Student: What is the target, and where does the binder sit on it?

Tutor: It is a zinc ribbon domain-containing protein from Collinsella, possibly just one domain of it. The site is mostly helical, with hydrophobic side chains bordered by charged ones. All structures and binding outcomes here are predictions rather than measurements.

Student: The target sequence is: MPTNDRRAIAGELRRKANDSLDGESLQRTLARITDAEDSSWRGVMHRLADLIDPPLTCNIMYDDNSFICEKCGGEWPNEIRFEYCPYCGVEIVND

The starting design, a 65-residue minibinder, is: MSSIEKIRLSAYIIEEEIELQNRKLNGEHGASGEAVMRRIRYIDNATDTLEMLERVNAEADAAAQ

Predicted starting complex, target first:
Amino acid sequence: MPTNDRRAIAGELRRKANDSLDGESLQRTLARITDAEDSSWRGVMHRLADLIDPPLTCNIMYDDNSFICEKCGGEWPNEIRFEYCPYCGVEIVND
Amino acid sequence: MSSIEKIRLSAYIIEEEIELQNRKLNGEHGASGEAVMRRIRYIDNATDTLEMLERVNAEADAAAQ
């Protein structure tokens, strides 16, 4: 299971957010790709870290016809069960 | 786009940027020492980030098998 290595990589990215050297177009492009709210180097590094090392688990929320991922807000039909969110990859624990 | 697809595309974009910046560095003549050092630090930071993403991508590829 690669969890420990991913956690270490995410930690390093979060630390590197403090070393930011803003390269204007690169940060904006990466922010768009990763859906980061902040297009600075700090914002992109934190977003990449969260993509790599998301919360270990989350619950799903229920709508009448849908499951909704508590972490990312992704939605899928309630007839389909996943052990991990198909959008963000967090493990789903309320089964 | 899935999280791993975002990470893969991010790695690709960073790699392209590193190549561009290295070409600029090699073609720079007469640039100030400060500007050169800033570019070197930028390239180093981007390279470190790329290597981290490449390790994540390699683990994802192995897990998919």

How do they meet?

Tutor: The binder's first helix lies against target L26, T29, L30, I33, L51 and I52. Its second helix reaches target I9, L13, K16, W41 and M45. This design is the first incumbent, the best so far, on which each round's edits are made and against which they are judged.

Student: What happens with S10F+D44T+D48E?

Tutor: It ranks far lower, and no reliable pose emerges. Binder S10 grazes target L30, I33, T34 and L48, D44 has no stable contact, and D48 forms a salt bridge with target K16. Phenylalanine may crowd position 10, but this round cannot separate the edits.

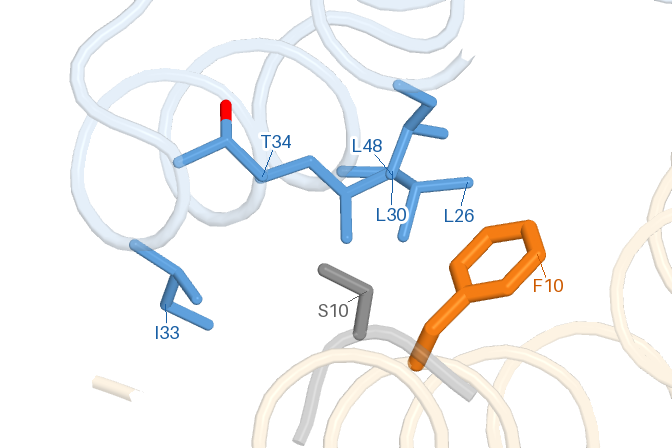
S10F laid onto the earlier pose near target L30, I33, T34 and L48, with the old side chain gray, the new one orange and target residues blue. Each close-up shows one of several predicted models, with close polar atoms joined by dashes; the description keeps to bonds found in a majority of the models.

Student: And I7F, in the first helix?

Tutor: The modelled interface deteriorates sharply. Binder I7 rests against target L51 and I52, while the variant finds no dependable placement. Both side chains are hydrophobic, so the size and shape of the ring are the likely problem.

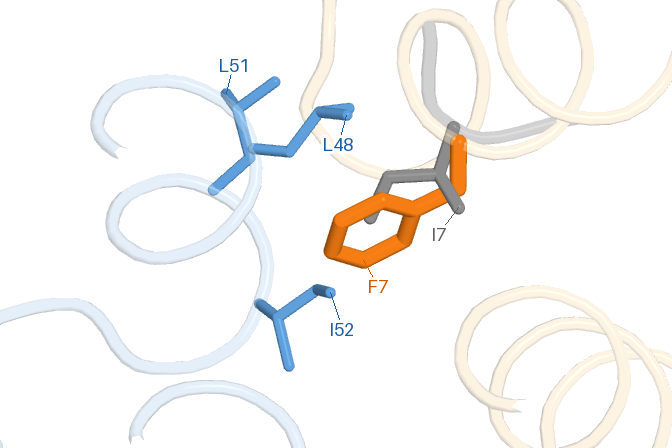
I7F superimposed on the earlier pose, with target L48, L51 and I52.

Student: What about A31G, in the binder's loop?

Tutor: It ranks about the same, so the incumbent stays. Neither residue touches the target consistently. Elsewhere, binder N45 loses contact with target W41, at no evident cost.

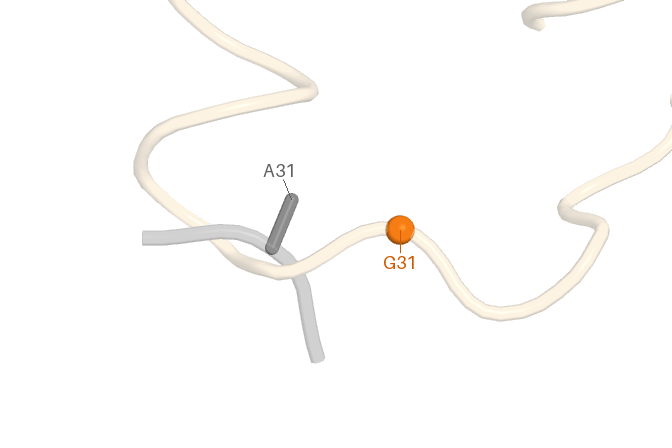
A31G, with no target residue near enough to draw.

Student: How does R41Y fare?

Tutor: It comes out behind in the prediction. Binder R41, in the second helix, only brushes target L21, and with tyrosine the pose becomes uncertain. So faint a contact does little to explain the loss.

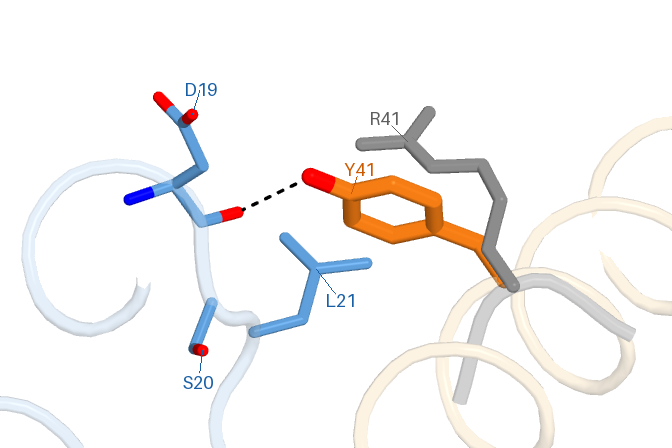
R41Y beside target D19, S20 and L21.

Student: What does E17L do?

Tutor: It is predicted to impair binding. Binder E17, in the first helix, lies against target L26. Leucine might seem a natural partner there, yet it yields no trustworthy pose. The glutamate may contribute something beyond packing.

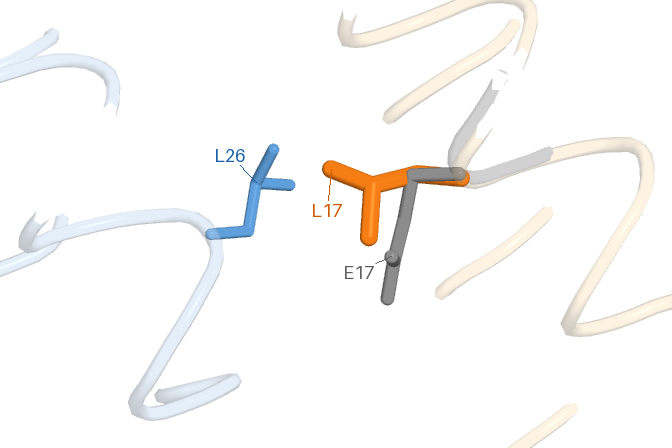
E17L overlaid on the earlier pose next to target L26.

Student: And E59N, late in the second helix?

Tutor: The ranking is essentially unchanged, and the edit is not kept. Binder E59 sits near target D5, another negative charge, whereas neutral asparagine just skims it. Binder N45 trades target W41 for L21, M52 gains target K16, and L53 loses target L48. Removing the apparent repulsion brings no net gain.

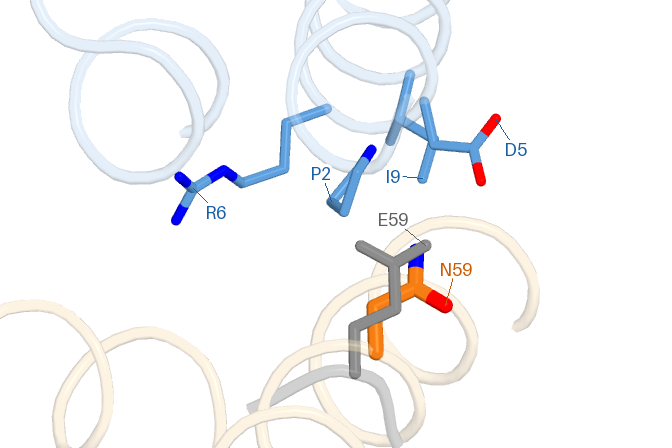
E59N with target P2, D5, R6 and I9.

Student: What comes of R38F?

Tutor: It ranks worse. Binder R38, also in the second helix, has no persistent target contact, yet the phenylalanine variant cannot be placed with confidence. The contacts leave this unexplained.

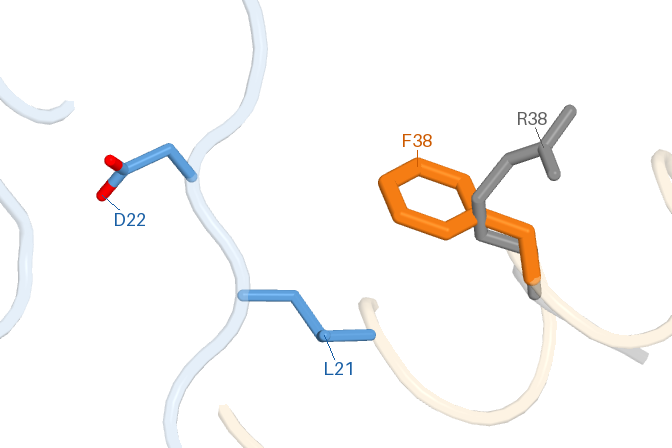
R38F near target L21 and D22.

Student: How about I13H?

Tutor: It ranks higher and becomes the incumbent. Binder I13, in the first helix, touches target T29, L30 and I33, and histidine keeps T29 and I33. Binder I14 gains target L26 as Y42 loses it, while N45 gains target L21 and M52 gains target K16. A partly polar ring may suit the threonine's neighborhood, or let the helices settle differently.

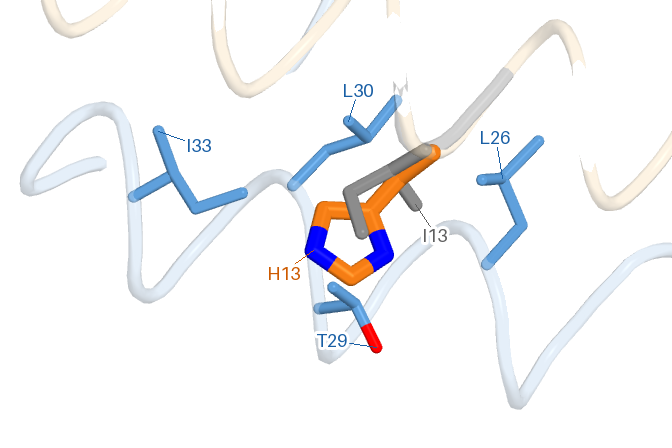
I13H among target L26, T29, L30 and I33.

Student: With H13 in place, what does S3R do?

Tutor: It comes out level in the prediction and is left behind. Binder S3, early in the first helix, scarcely reaches target L51. Arginine hydrogen-bonds to that residue's backbone and lies against L51 and P54, while binder E59 loses target P2. Extra contacts do not guarantee a higher rank.

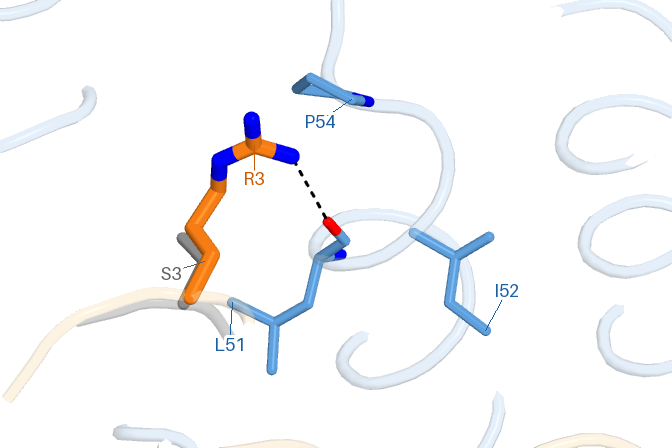
S3R with target L51, I52 and P54.

Student: What about Y42A+N45H+E59D?

Tutor: The trio ranks much worse and has no convincing pose. In the incumbent, binder Y42 covers target L21 and G23, and N45 touches target L21 and hydrogen-bonds to D19. Binder E59 now meets target P2 and forms a salt bridge with target R6. All three positions had something to lose, so none can be singled out.

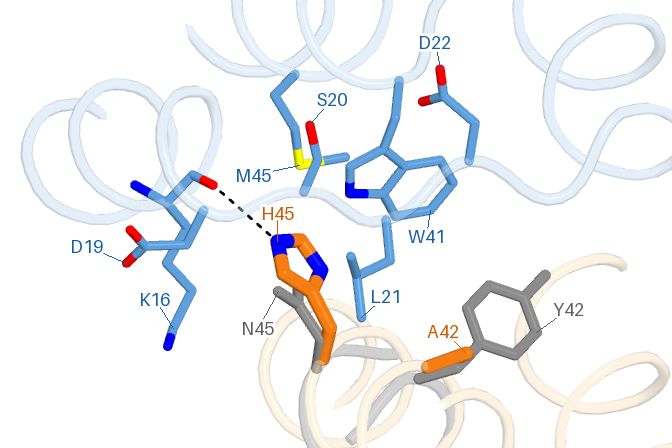
N45H and Y42A near target K16, D19, L21, D22 and W41.

Student: And E59D alone?

Tutor: Its rank hardly moves, and the incumbent stands. The shorter aspartate gives up target P2 and the salt bridge to target R6, touching M1 and approaching the like charge of D5 instead. This suggests that the previous loss involves Y42A, N45H or their combination with it.

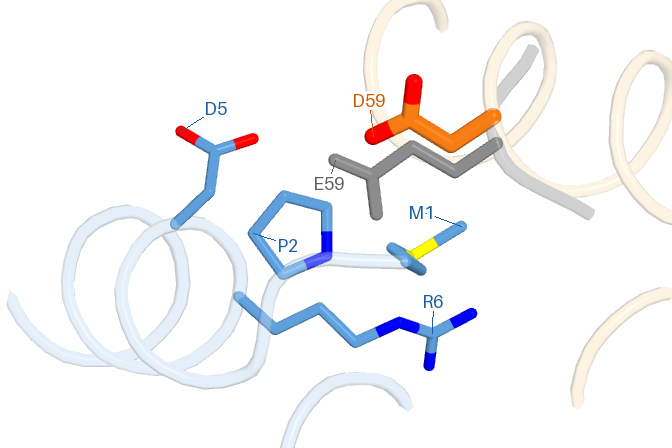
E59D beside target M1, P2, D5 and R6.

Student: What is the outcome of S10L?

Tutor: It falls far behind in the prediction. Serine fits lightly among target L30, I33, T34 and L48, but leucine leaves the pose unresolved. Together with the earlier phenylalanine variant, this suggests too little room for bulk, despite the hydrophobic surroundings.

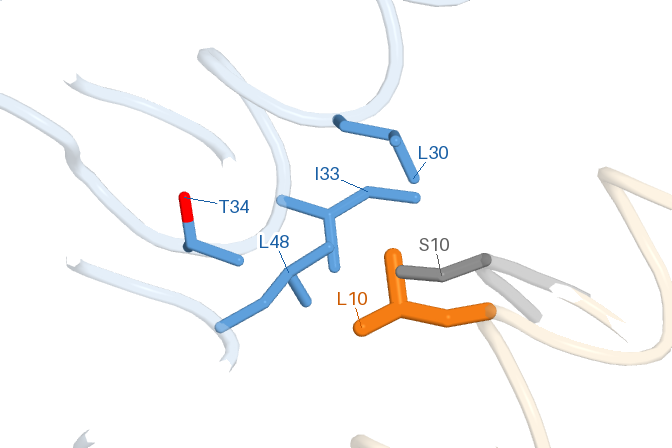
S10L amid target L30, I33, T34 and L48.

Student: How does K6R+L9A+N45Y do?

Tutor: The modelled interface improves, and all three edits enter the incumbent. Binder K6 touches target I33 and L51 and forms a salt bridge with D35. Arginine loses that bridge but hydrogen-bonds to the I33 backbone and lies against T34 and L51, and both residues sit near the like charge of target R47. Binder A9 keeps the contact L9 has with target I33.

Where binder N45 reaches target D19 and L21, tyrosine spreads across K16, D19, L21, W41 and M45, hydrogen-bonding to W41 and the K16 backbone. A ring with a hydroxyl plausibly suits this mixed patch, though the credit belongs to the set.

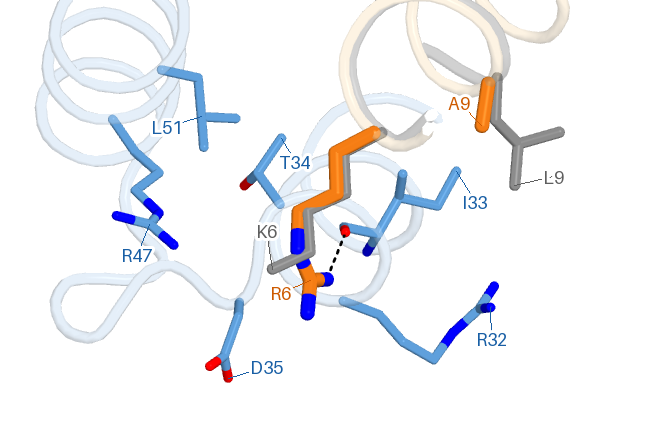
K6R and L9A with target I33, T34, D35, R47 and L51.

Student: What does E59D do on this incumbent?

Tutor: Here it ranks lower. Binder E59 is close to the like charge of target D5, and aspartate has no lasting target contact. That does not explain the drop, but it shows that an edit can be neutral in one design and costly in another.

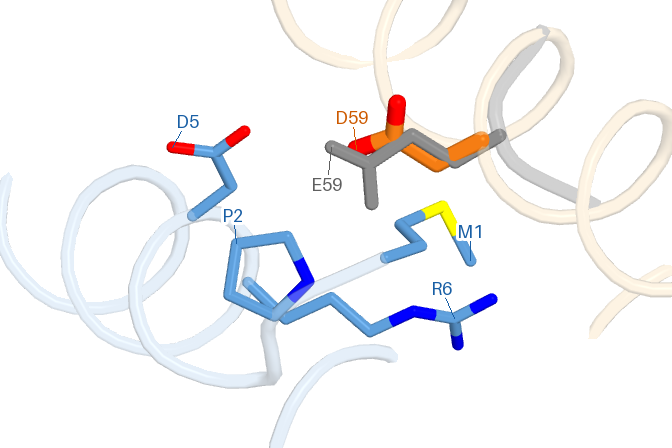
E59D shown with target M1, P2, D5 and R6.

Student: And E17R?

Tutor: It is predicted to impair binding severely. The glutamate's contact with target L26 gives way to an uncertain pose. Since leucine also loses here, the negative charge may matter, although no salt bridge to the target accounts for it.

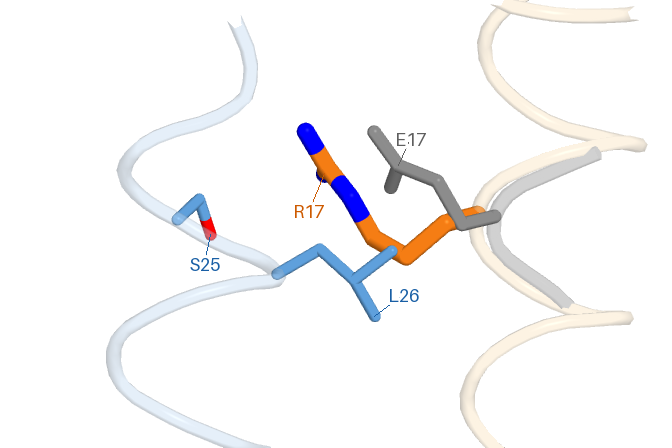
E17R placed on the earlier pose beside target S25 and L26.

Student: What about H13I+E17L+Y45N?

Tutor: That ranks far worse, with no settled placement. It removes binder H13 from target T29 and I33, E17 from target L26, and Y45 from the patch around target K16 and W41. Two edits undo changes from successful rounds and the third has already lost alone, so each may contribute.

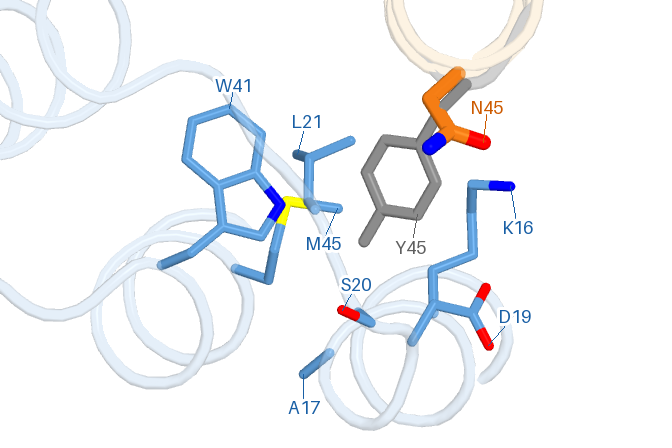
Y45N set onto the earlier pose near target K16, D19, L21, W41 and M45.

Student: How does T49I turn out?

Tutor: It comes out ahead in the prediction and is kept. Binder T49, in the second helix, makes only glancing contact with target L13, K16 and M45. Isoleucine packs against target K16 and W41, while binder Y45 gains a hydrogen bond to target D19 and loses M45. The larger, nonpolar side chain probably fits better against the tryptophan ring and the lysine's carbon chain.

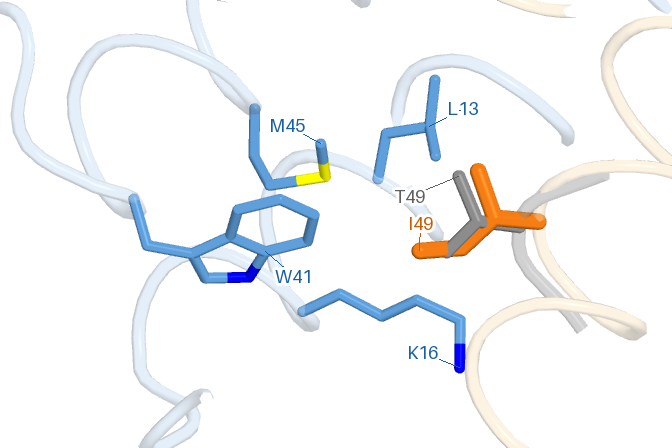
T49I with target L13, K16, W41 and M45.

Student: Which design is best overall?

Tutor: The one carrying K6R+L9A+I13H+N45Y+T49I. It ranks far higher than the start, and its interface is predicted with confidence.

Its sequence is: MSSIERIRASAYHIEEEIELQNRKLNGEHGASGEAVMRRIRYIDYATDILEMLERVNAEADAAAQ

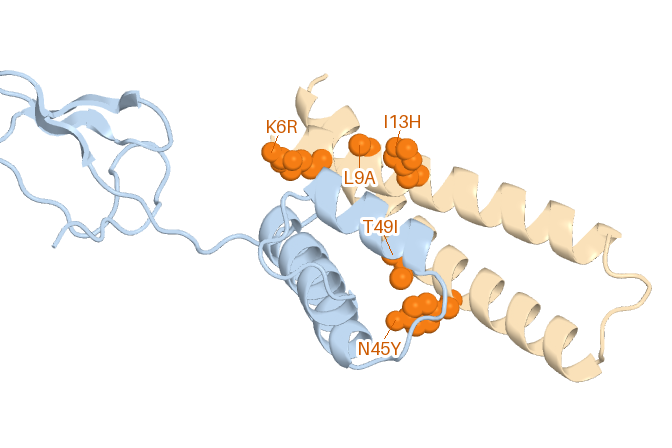
The final complex, with the target pale blue, the binder pale orange and side chains that differ from the start as orange spheres.

Student: So what does this target want from a binder?

Tutor: Along the first helix, the predictions favor a close fit over bulk. Binder I7 meets target L51 and I52, I14 meets L26 and L30, and position 10 stays small. Histidine is preferred to isoleucine at 13, against target T29 and I33, and glutamate to leucine or arginine at 17.

Along the second helix, they favor covering target K16 and W41, with isoleucine at 49 and a hydrogen-bonding tyrosine at 45, although Y45 is supported only together with binder R6 and A9. Binder Y42 covers target L21, and hydrophobic M52 and V56 flank target I9. Binder D48 and R55 form salt bridges with target K16 and D5, respectively. None of these five is tested alone.

The predictions argue against large side chains at binder position 10, phenylalanine at 7, the aromatic replacements tried for R38 and R41, and shortening E59 once the other edits surround it. The edits at binder positions 3 and 31 make little predicted difference.